# Reading a nanobody interface, mutation by mutation

The target is a VRR-NUC domain-containing protein from a marine sediment metagenome.

Target sequence: MVKGGNGSRKRKGDRFELAVVKDQERIGRWAAKLRQGGGEVVDIIAVERCGDGMCTLHSHVSHVFLIQAKVGGYMNPVERERLVMEAQAIAATPLMAWKDKGIQYKDIS

Starting nanobody, numbered sequentially rather than by an antibody scheme: QLQLVESGGGLVQAGGSMRLSCAASRNSDVYLFGWHRQAPGKQRELVAKIWYLFAVYADSVKGRFTISRDNTKNTVYLQMNSLKVEDTAVYYCAAETVTGTRTYWGQGTQVTVSS

Folding the sequences together gives this model.
């Protein structure tokens, strides 16, 4: 018998993370889910491959997003600070993603 | 949609300074602002871009130009010092939002540097 509690929430979270990856790919970014042990705050990394106007050929700087996926749209202050610090360390933009009539994003930097 | 409104262009003598401004029109989720320029007969080139705490500059303007951002006003600035005649161009503000499906461009503002 499969446990409904933790297993169900984990599967719901995994599906949402996959949906965020697909949505980032729809936007035109490379994206991947990170499989890390406990304590991680980065669920997805996405890379902008020089947006059509901003990189304008030869700027040579790809843009990186570090994304935490929170289906319910809540990120506690400790998680938020950690995500911001991780993004700062690599000049990335930290995003929260959540579900509200589709996938929503917020730049939390 | 997102609109970008530029201001601050005009005529300036070589060696002078000028500050360009660009305001985004609404509560846009802009993560990246940039300035590009296009001189007559030349391709448009990136001048500077800014996101979070970071900025990148074209080699031709490093040390002379500074990009900055006021998040409370959704406004980006370009401070241009030690201007040269070759800085003469139409300057365009550009922005990308978190969803990033396109680059938004301003109408452009003329900067003319006279010798």
């Amino acid at each position: 018998m499969v446990k409904g509690g933790n297993g169900s929430r984990k599967r719901k979270g995994d599906r949402f993370e996959l949906a965020v990856v697909k949505d980032q790919e729809r936007i035109g970014r490379w994206a991947a889910k990170l499989r890390q042990g406990g304590g991680e705050v980065v669920d997805i990394i996405a890379v902008e491959r020089c947006g059509d106007g901003m990189c304008t050929l030869h700027s040579h700087v790809s843009h990186v997003f570090l994304i935490q996926a929170k289906v319910g749209g809540y990120m506690n202050p400790v998680e938020r600070e950690r995500l911001v610090m991780e993004a700062q360390a690599i000049a990335a933009t930290p995003l929260m993603a959540w579900k509200d009539k589709g996938i929503q994003y917020k730049d939390i930097s | 949609q997102l609109q970008l409104v530029e201001s601050g262009g005009g005529l300036v003598q070589a060696g002078g300074s000028m500050r360009l401004s660009c305001a985004a029109s609404r509560n846009s989720d802009v993560y990246l602002f940039g300035w590009h320029r296009q001189a007559p007969g030349k391709q448009r080139e990136l001048v500077a871009k800014i996101w979070y705490l970071f900025a990148v500059y074209a080699d031709s303007v490093k040390g002379r130009f500074t990009i900055s951002r006021d998040n409370t006003k959704n406004t980006v600035y370009l401070q241009m010092n030690s201007l040269k005649v070759e800085d003469t161009a139409v300057y365009y503000c550009a922005a990308e939002t978190v969803t990033g499906t396109r680059t938004y461009w301003g109408q452009g503002t003329q900067v003319t540097v006279s010798s």

Every structure and outcome here is computed, not measured, and each effect comes from comparing predicted interfaces.

## 1. F54V

Which is predicted to bind more strongly, F54V in CDR2 or the starting design?

Prediction: The starting design, by far.

The binder's Phe54 rests against the target's helical Gln88 and neighbouring loop residue Ala91. With valine, no reliable binding pose emerges. The short side chain probably cannot cover the surface that the aromatic ring spans, and Phe54 stays.

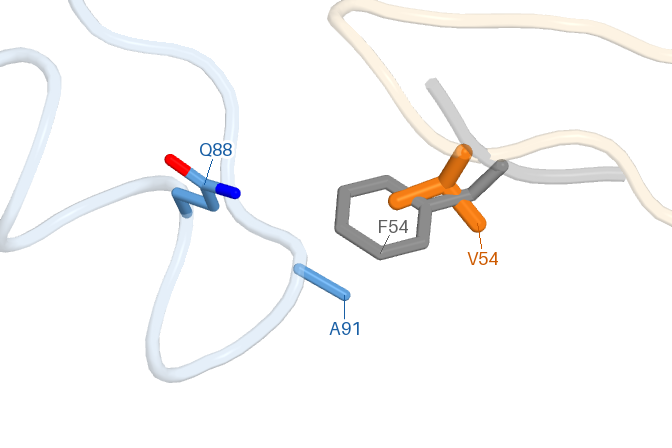
F54V beside target Gln88 and Ala91, with the old side chain in gray, the new one in orange and target residues in blue. Only one of the repeated predictions is pictured each time, with dashes for its possible hydrogen bonds; the discussion ignores those that don't recur across predictions.

## 2. L32W

Does L32W in CDR1 push the computed affinity up or down?

Prediction: Down, sharply.

The binder's Leu32 has no consistent target contact, yet tryptophan leaves the placement of the nanobody uncertain. Lost contacts cannot explain this, though the large indole may crowd its surroundings. Leucine is retained.

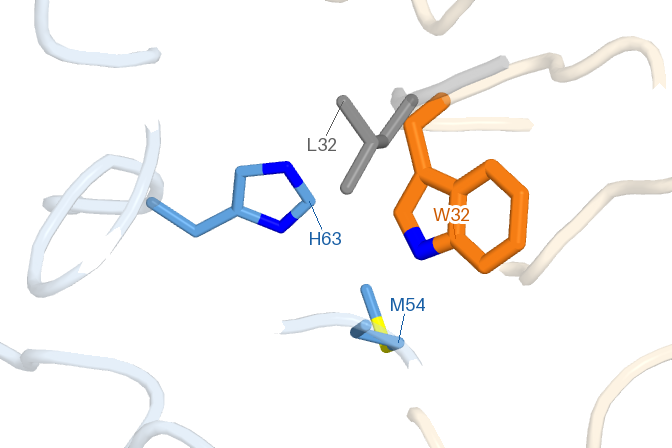
L32W with target Met54 and His63.

## 3. L53Y

Would L53Y in CDR2 tighten or loosen the modelled grip?

Prediction: Neither, likely.

Leucine and tyrosine both lie against target Gln88. Binder Trp51 picks up a contact with target Ala91, without a clear benefit. Leucine seems to supply all the packing this spot needs, and it stays.

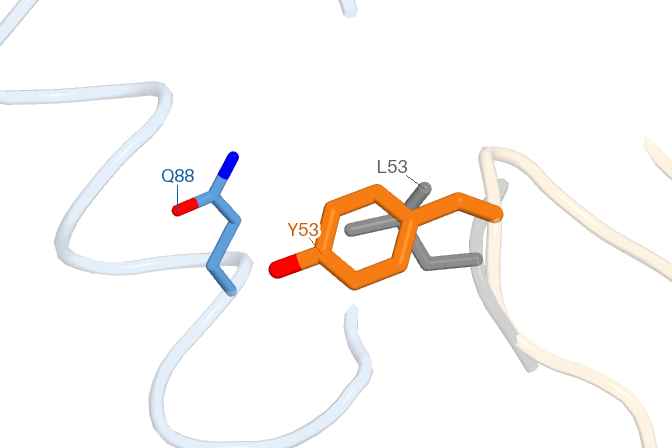
L53Y beside target Gln88.

## 4. K49Q

How does K49Q in CDR2 rank against the starting design for predicted binding?

Prediction: They look equivalent.

Binder Lys49 only grazes target Ser59 and Val61, and glutamine similarly brushes Val61 and His63. Elsewhere, binder Leu32 meets target His63, while binder Tyr52 loses its hydrogen bond to target Gln88. One long polar side chain apparently substitutes for another in this design, but the mutation is not carried forward.

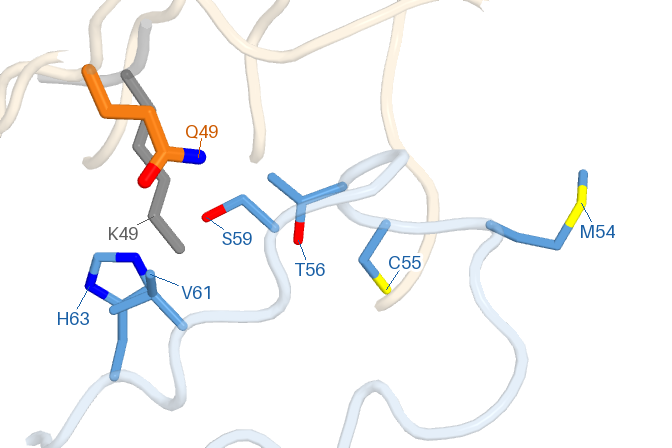
K49Q with target Met54, Cys55, Thr56, Ser59, Val61 and His63.

## 5. F33V

Should we expect F33V in CDR1 to raise or lower affinity?

Prediction: Lower it.

Binder Phe33 makes no lasting contact with the target, but the valine variant cannot be placed with confidence. The contacts offer no explanation; perhaps the ring supports the nanobody's own structure beneath the binding loops. The starting design remains the best so far.

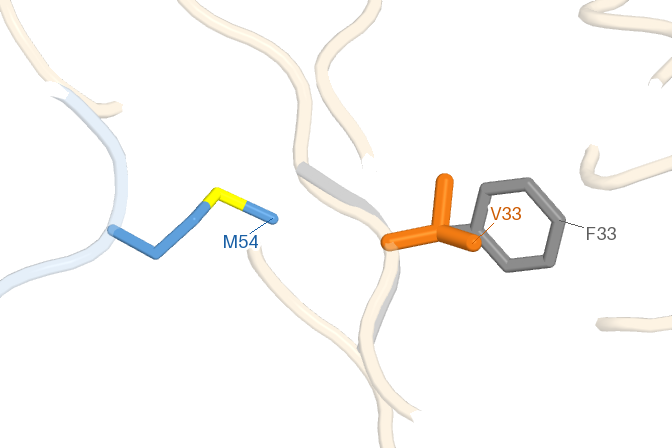
F33V with target Met54.

## 6. G100T

Would G100T in CDR3 make the predicted hold tighter or looser?

Prediction: Tighter.

Binder Gly100 skims target Ile27 and Arg29, whereas Thr100 forms a hydrogen bond to Arg29 through its backbone. Next door, binder Thr101 gains packing against target Gly28 and Glu48. Binder Tyr31 also reaches target Thr93, while binder His36 loses its packing against target Thr56.

Since the new bond uses the backbone, threonine may help by restricting a flexible loop to a useful shape. G100T is carried forward.

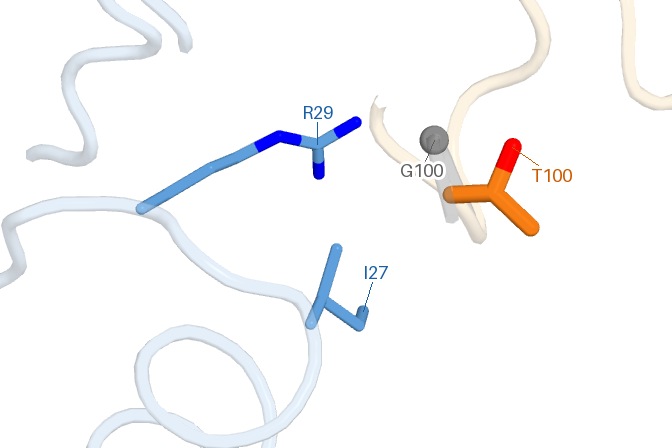
G100T beside target Ile27 and Arg29.

## 7. V98L

Which has the stronger computed binding, V98L in CDR3 or the best design so far?

Prediction: The best design so far.

Both residues make a backbone hydrogen bond to target Arg29 and touch target Leu95. Leucine also reaches target Tyr105 and Lys106, and binder Tyr52 meets target Pro94. However, binder Tyr31 loses target Thr93, and binder Thr103 loses its hydrogen bond to the backbone of target Asp52.

Valine branches right next to the backbone, which may shape the loop better than leucine does. Val98 stays.

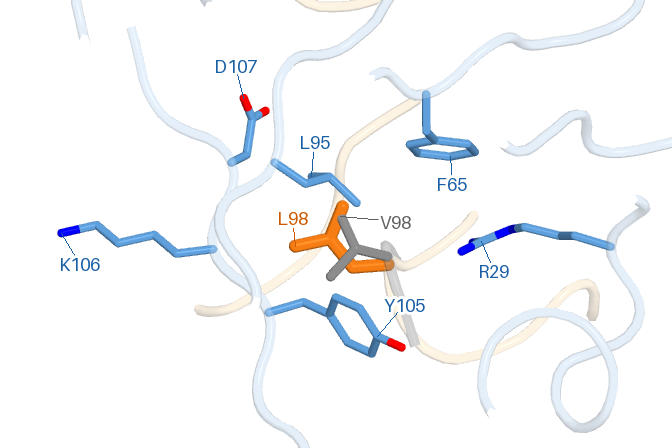
V98L among target Arg29, Phe65, Leu95, Tyr105, Lys106 and Asp107.

## 8. E96K

Does E96K in CDR3 move the expected affinity up or down?

Prediction: Up.

Binder Glu96 puts a negative charge close to Glu48 on a target strand. Lysine turns that pairing into a salt bridge and preserves the packing against target Met54. Binder Trp51 also gains contact with target Ala91.

Binder Tyr31 gives up target Thr93, and hydrogen bonds from binder Thr97 to target Arg29 and binder Thr103 to target Asp52 disappear. Replacing repulsion with attraction plausibly outweighs those losses. E96K joins G100T.

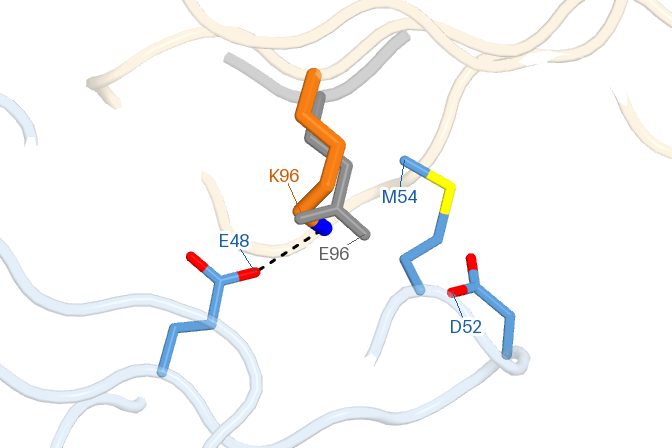
E96K with target Glu48, Asp52 and Met54.

## 9. K49L

Would K49L in CDR2 tighten or loosen the predicted grip?

Prediction: Loosen it, greatly.

In the best design so far, binder Lys49 lies against target Met54 and hydrogen-bonds to the backbone of Met54 and Cys55. Leucine's side chain cannot donate such bonds, and the variant has no dependable pose. Glutamine is tolerated in the starting design, so the need may be for a polar donor more than a charge. Lys49 stays.

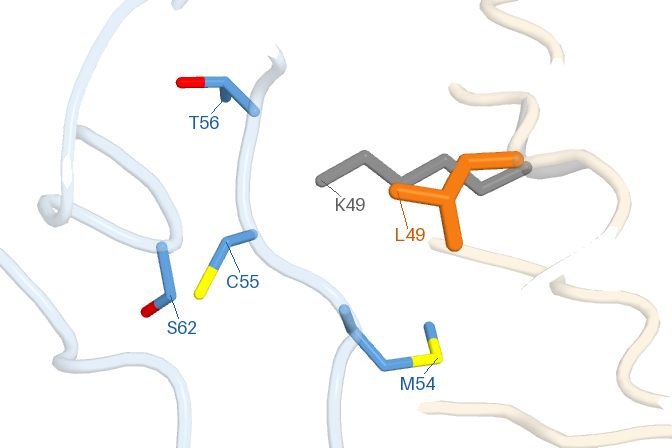
K49L laid onto the earlier design's pose, with target Met54, Cys55, Thr56 and Ser62.

## 10. T99Y

Set T99Y in CDR3 against the best design so far: which is expected to bind more strongly?

Prediction: Neither; they come out about level.

Binder Thr99 sits at the fringe of target Ile27, Arg29 and Tyr105. Tyrosine leans against Tyr105 and hydrogen-bonds to its backbone, while binder Thr97 regains its backbone bond to Arg29. The added contacts bring no evident advantage, so Thr99 remains.

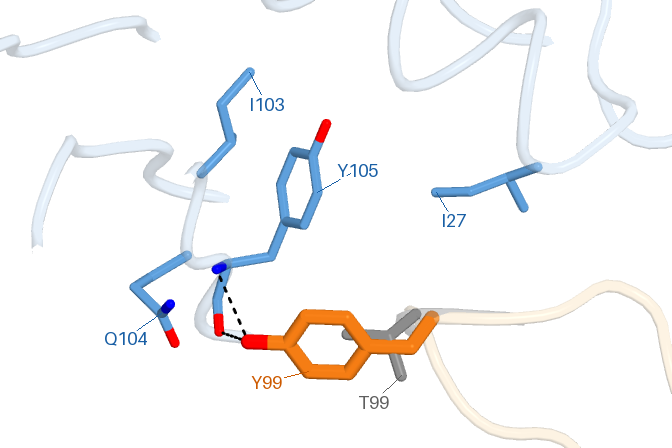
T99Y with target Ile27, Ile103, Gln104 and Tyr105.

## 11. V30I

Does V30I in CDR1 send the modelled affinity up or down?

Prediction: Neither direction, it seems.

Valine and isoleucine each make only glancing contact with target Asp107. An extra carbon probably has little to offer beside a charged residue at the edge of the interface. Val30 is kept.

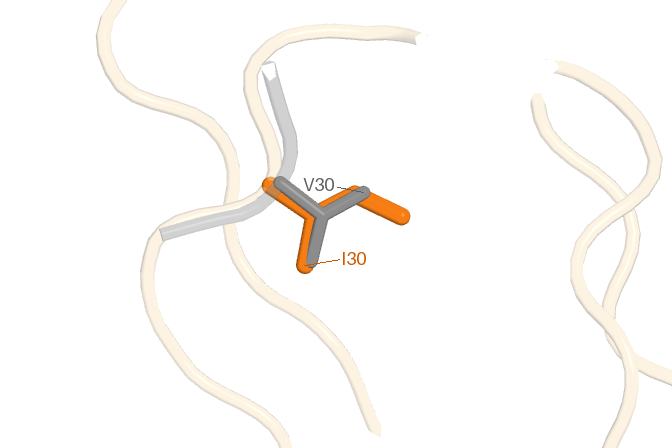
V30I, with no target residue close enough to be drawn.

## 12. Y31N

Would Y31N in CDR1 strengthen or weaken the computed hold?

Prediction: Weaken it.

Binder Tyr31 lies against His63 and Phe65 on a target strand. Asparagine trades that packing for hydrogen bonds to target Thr93 and Asp107, while binder Val98 picks up Phe65. The two target rings seem better served by an aromatic partner, and new hydrogen bonds must repay the cost of displacing water. Tyr31 stays.

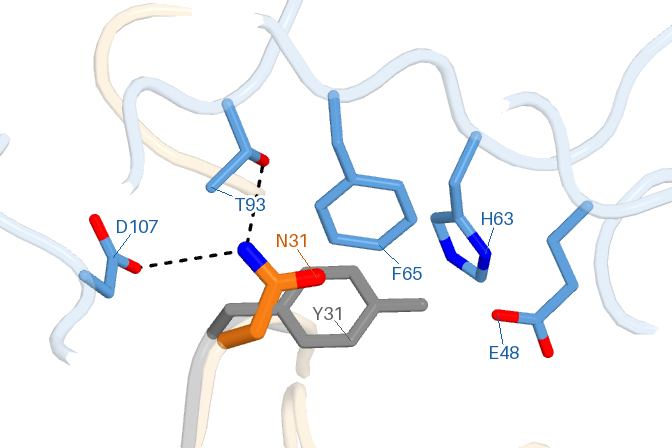
Y31N among target Glu48, His63, Phe65, Thr93 and Asp107.

## 13. Y52D

Which is predicted to bind better, Y52D in CDR2 or the best design so far?

Prediction: The variant appears stronger.

Binder Tyr52 touches target Val84, Gln88 and Ser109 and hydrogen-bonds to Gln88. Aspartate keeps a hydrogen bond to Gln88 and the Ser109 contact but sheds the other packing. No added contact accounts for the gain; the bulky ring may simply fit poorly beside the target helix. Y52D is carried forward with G100T and E96K.

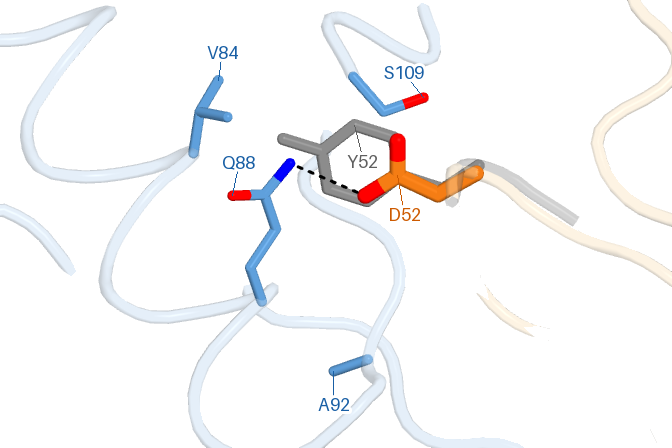
Y52D with target Val84, Gln88, Ala92 and Ser109.

## 14. T99Y

With Asp52 now in the binder, does T99Y raise or lower the expected affinity?

Prediction: Neither, apparently.

Threonine's light contacts with target Ile27, Arg29 and Tyr105 give way to tyrosine packing against target Gln104 and Tyr105, with hydrogen bonds to Gln104 and the Tyr105 backbone. The cost of immobilizing a large side chain may cancel those gains. Thr99 stays again.

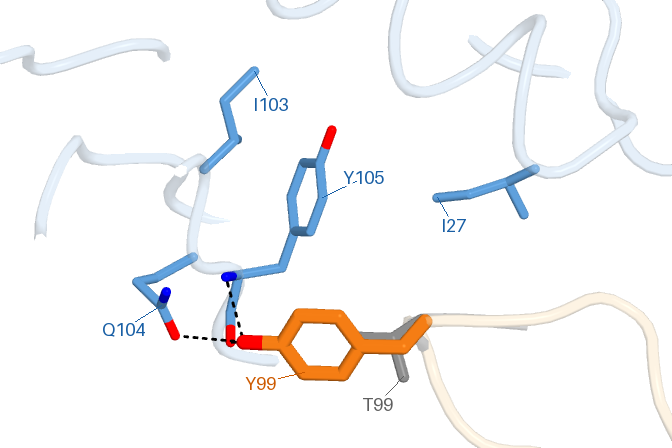
T99Y beside target Ile27, Ile103, Gln104 and Tyr105.

## 15. T101H

Would T101H in CDR3 tighten or loosen the modelled grip?

Prediction: Loosen it.

Binder Thr101 nestles against target Ile27, Gly28 and Glu48. Histidine keeps only the Glu48 packing, adding hydrogen bonds to Glu48 and the backbone of target Arg49.

Other contacts shift too. Binder Leu46, Val56 and Lys96 gain packing against target Met54, Leu57 and Glu48, respectively, while binder Val98 loses target Tyr105 and binder Thr103 loses target Met54. The larger ring may push CDR3 out of a better fit. Thr101 is retained.

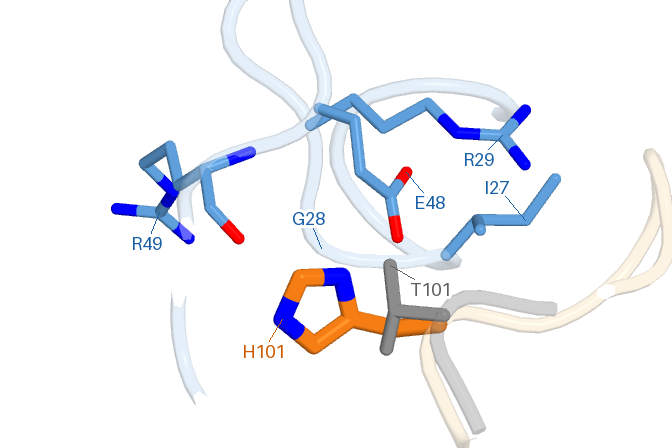
T101H among target Ile27, Gly28, Arg29, Glu48 and Arg49.

## 16. V30I

How does V30I rank for predicted binding now that the best design so far includes Y52D?

Prediction: The two look equivalent.

Either side chain still only brushes target Asp107, consistent with a peripheral position that is indifferent to this small change. The mutation is not kept.

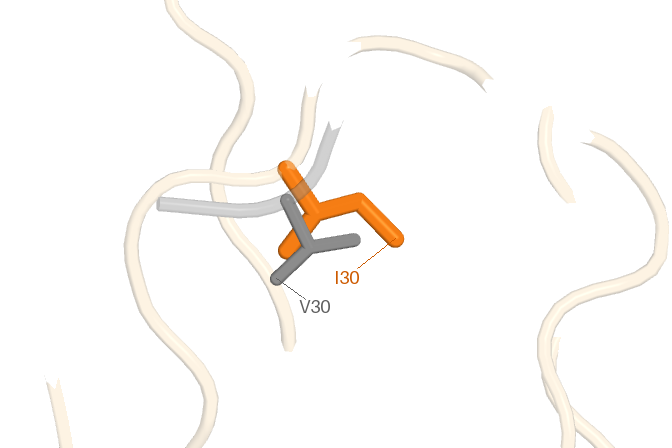
V30I, with no target residue near enough to show.

## 17. V98I

Does V98I in CDR3 push the computed affinity up or down?

Prediction: Neither direction, it seems.

Isoleucine preserves valine's backbone hydrogen bond to target Arg29 and its packing against target Leu95 and Tyr105. It also reaches target Lys106 and Asp107, while binder Thr103 loses target Met54.

Isoleucine branches next to the backbone as valine does, which may be why it is tolerated where leucine is not. Val98 remains.

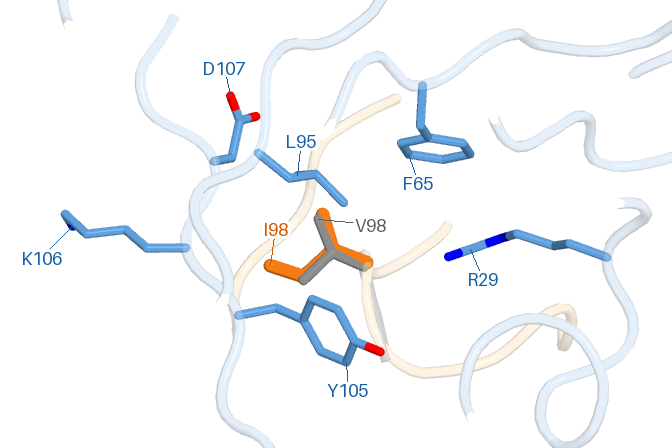
V98I among target Arg29, Phe65, Leu95, Tyr105, Lys106 and Asp107.

## 18. D52G

Would D52G in CDR2 make the expected hold tighter or looser?

Prediction: Neither, likely.

Glycine gives up aspartate's hydrogen bond to target Gln88 and only grazes target Ser109. Binder Val98 and Thr103 also lose their packing against target Tyr105 and Met54, respectively. That this costs so little suggests Y52D helps mainly by removing tyrosine, more than by adding a charge. The binder keeps Asp52.

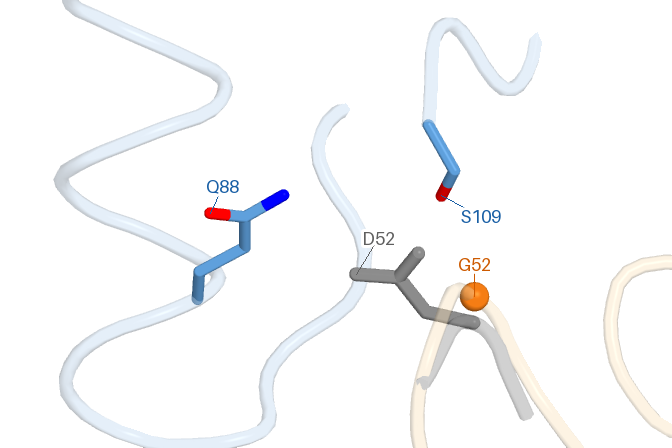
D52G beside target Gln88 and Ser109.

## The best design overall

The top design combines Y52D, E96K and G100T. Its predicted binding is far better than that of the starting design, and its interface is modelled with confidence.

Final sequence: QLQLVESGGGLVQAGGSMRLSCAASRNSDVYLFGWHRQAPGKQRELVAKIWDLFAVYADSVKGRFTISRDNTKNTVYLQMNSLKVEDTAVYYCAAKTVTTTRTYWGQGTQVTVSS

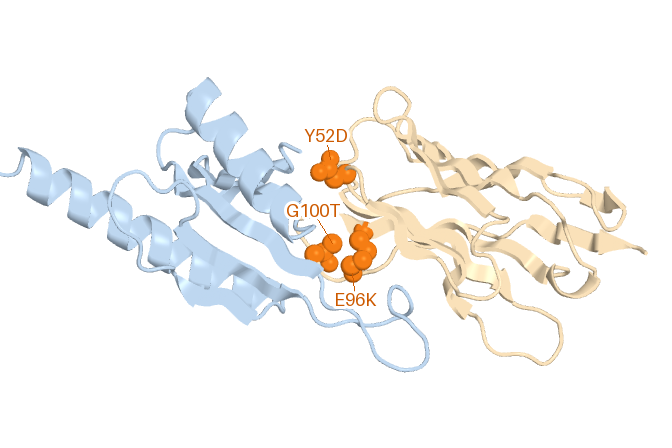
The whole final complex, with the target in pale blue, the binder in pale orange and the side chains changed by Y52D, E96K and G100T as orange spheres.

## What this target wants from a binder

The predictions favor aromatic packing from CDR1 and CDR2: binder Tyr31 against target His63 and Phe65, and binder Phe54 against target Gln88 and Ala91. Binder Trp51, never varied here, bridges target His63 and Ala91. Beside the target helix, binder position 52 does best with a small residue, while position 53 accepts leucine or tyrosine.

In CDR3, they favor a positive Lys96 opposite target Glu48, valine or isoleucine at 98 against target Leu95 and Tyr105, and compact threonines at 100 and 101 along target Ile27 to Arg29. The target loop around Met54 is held by binder Leu32, His36, Ala94, Lys96 and Thr103, and its backbone appears to want a hydrogen-bond donor at binder position 49.

On the binder, the predictions argue against swapping the rings at 31, 33 or 54 for small side chains, placing bulky rings at 32, 52 or 101, using leucine at 49 or 98, and leaving a negative charge at 96. Extra bulk at 30 or 99 brings no clear predicted gain. Matching charge and shape seems to matter more here than adding contacts.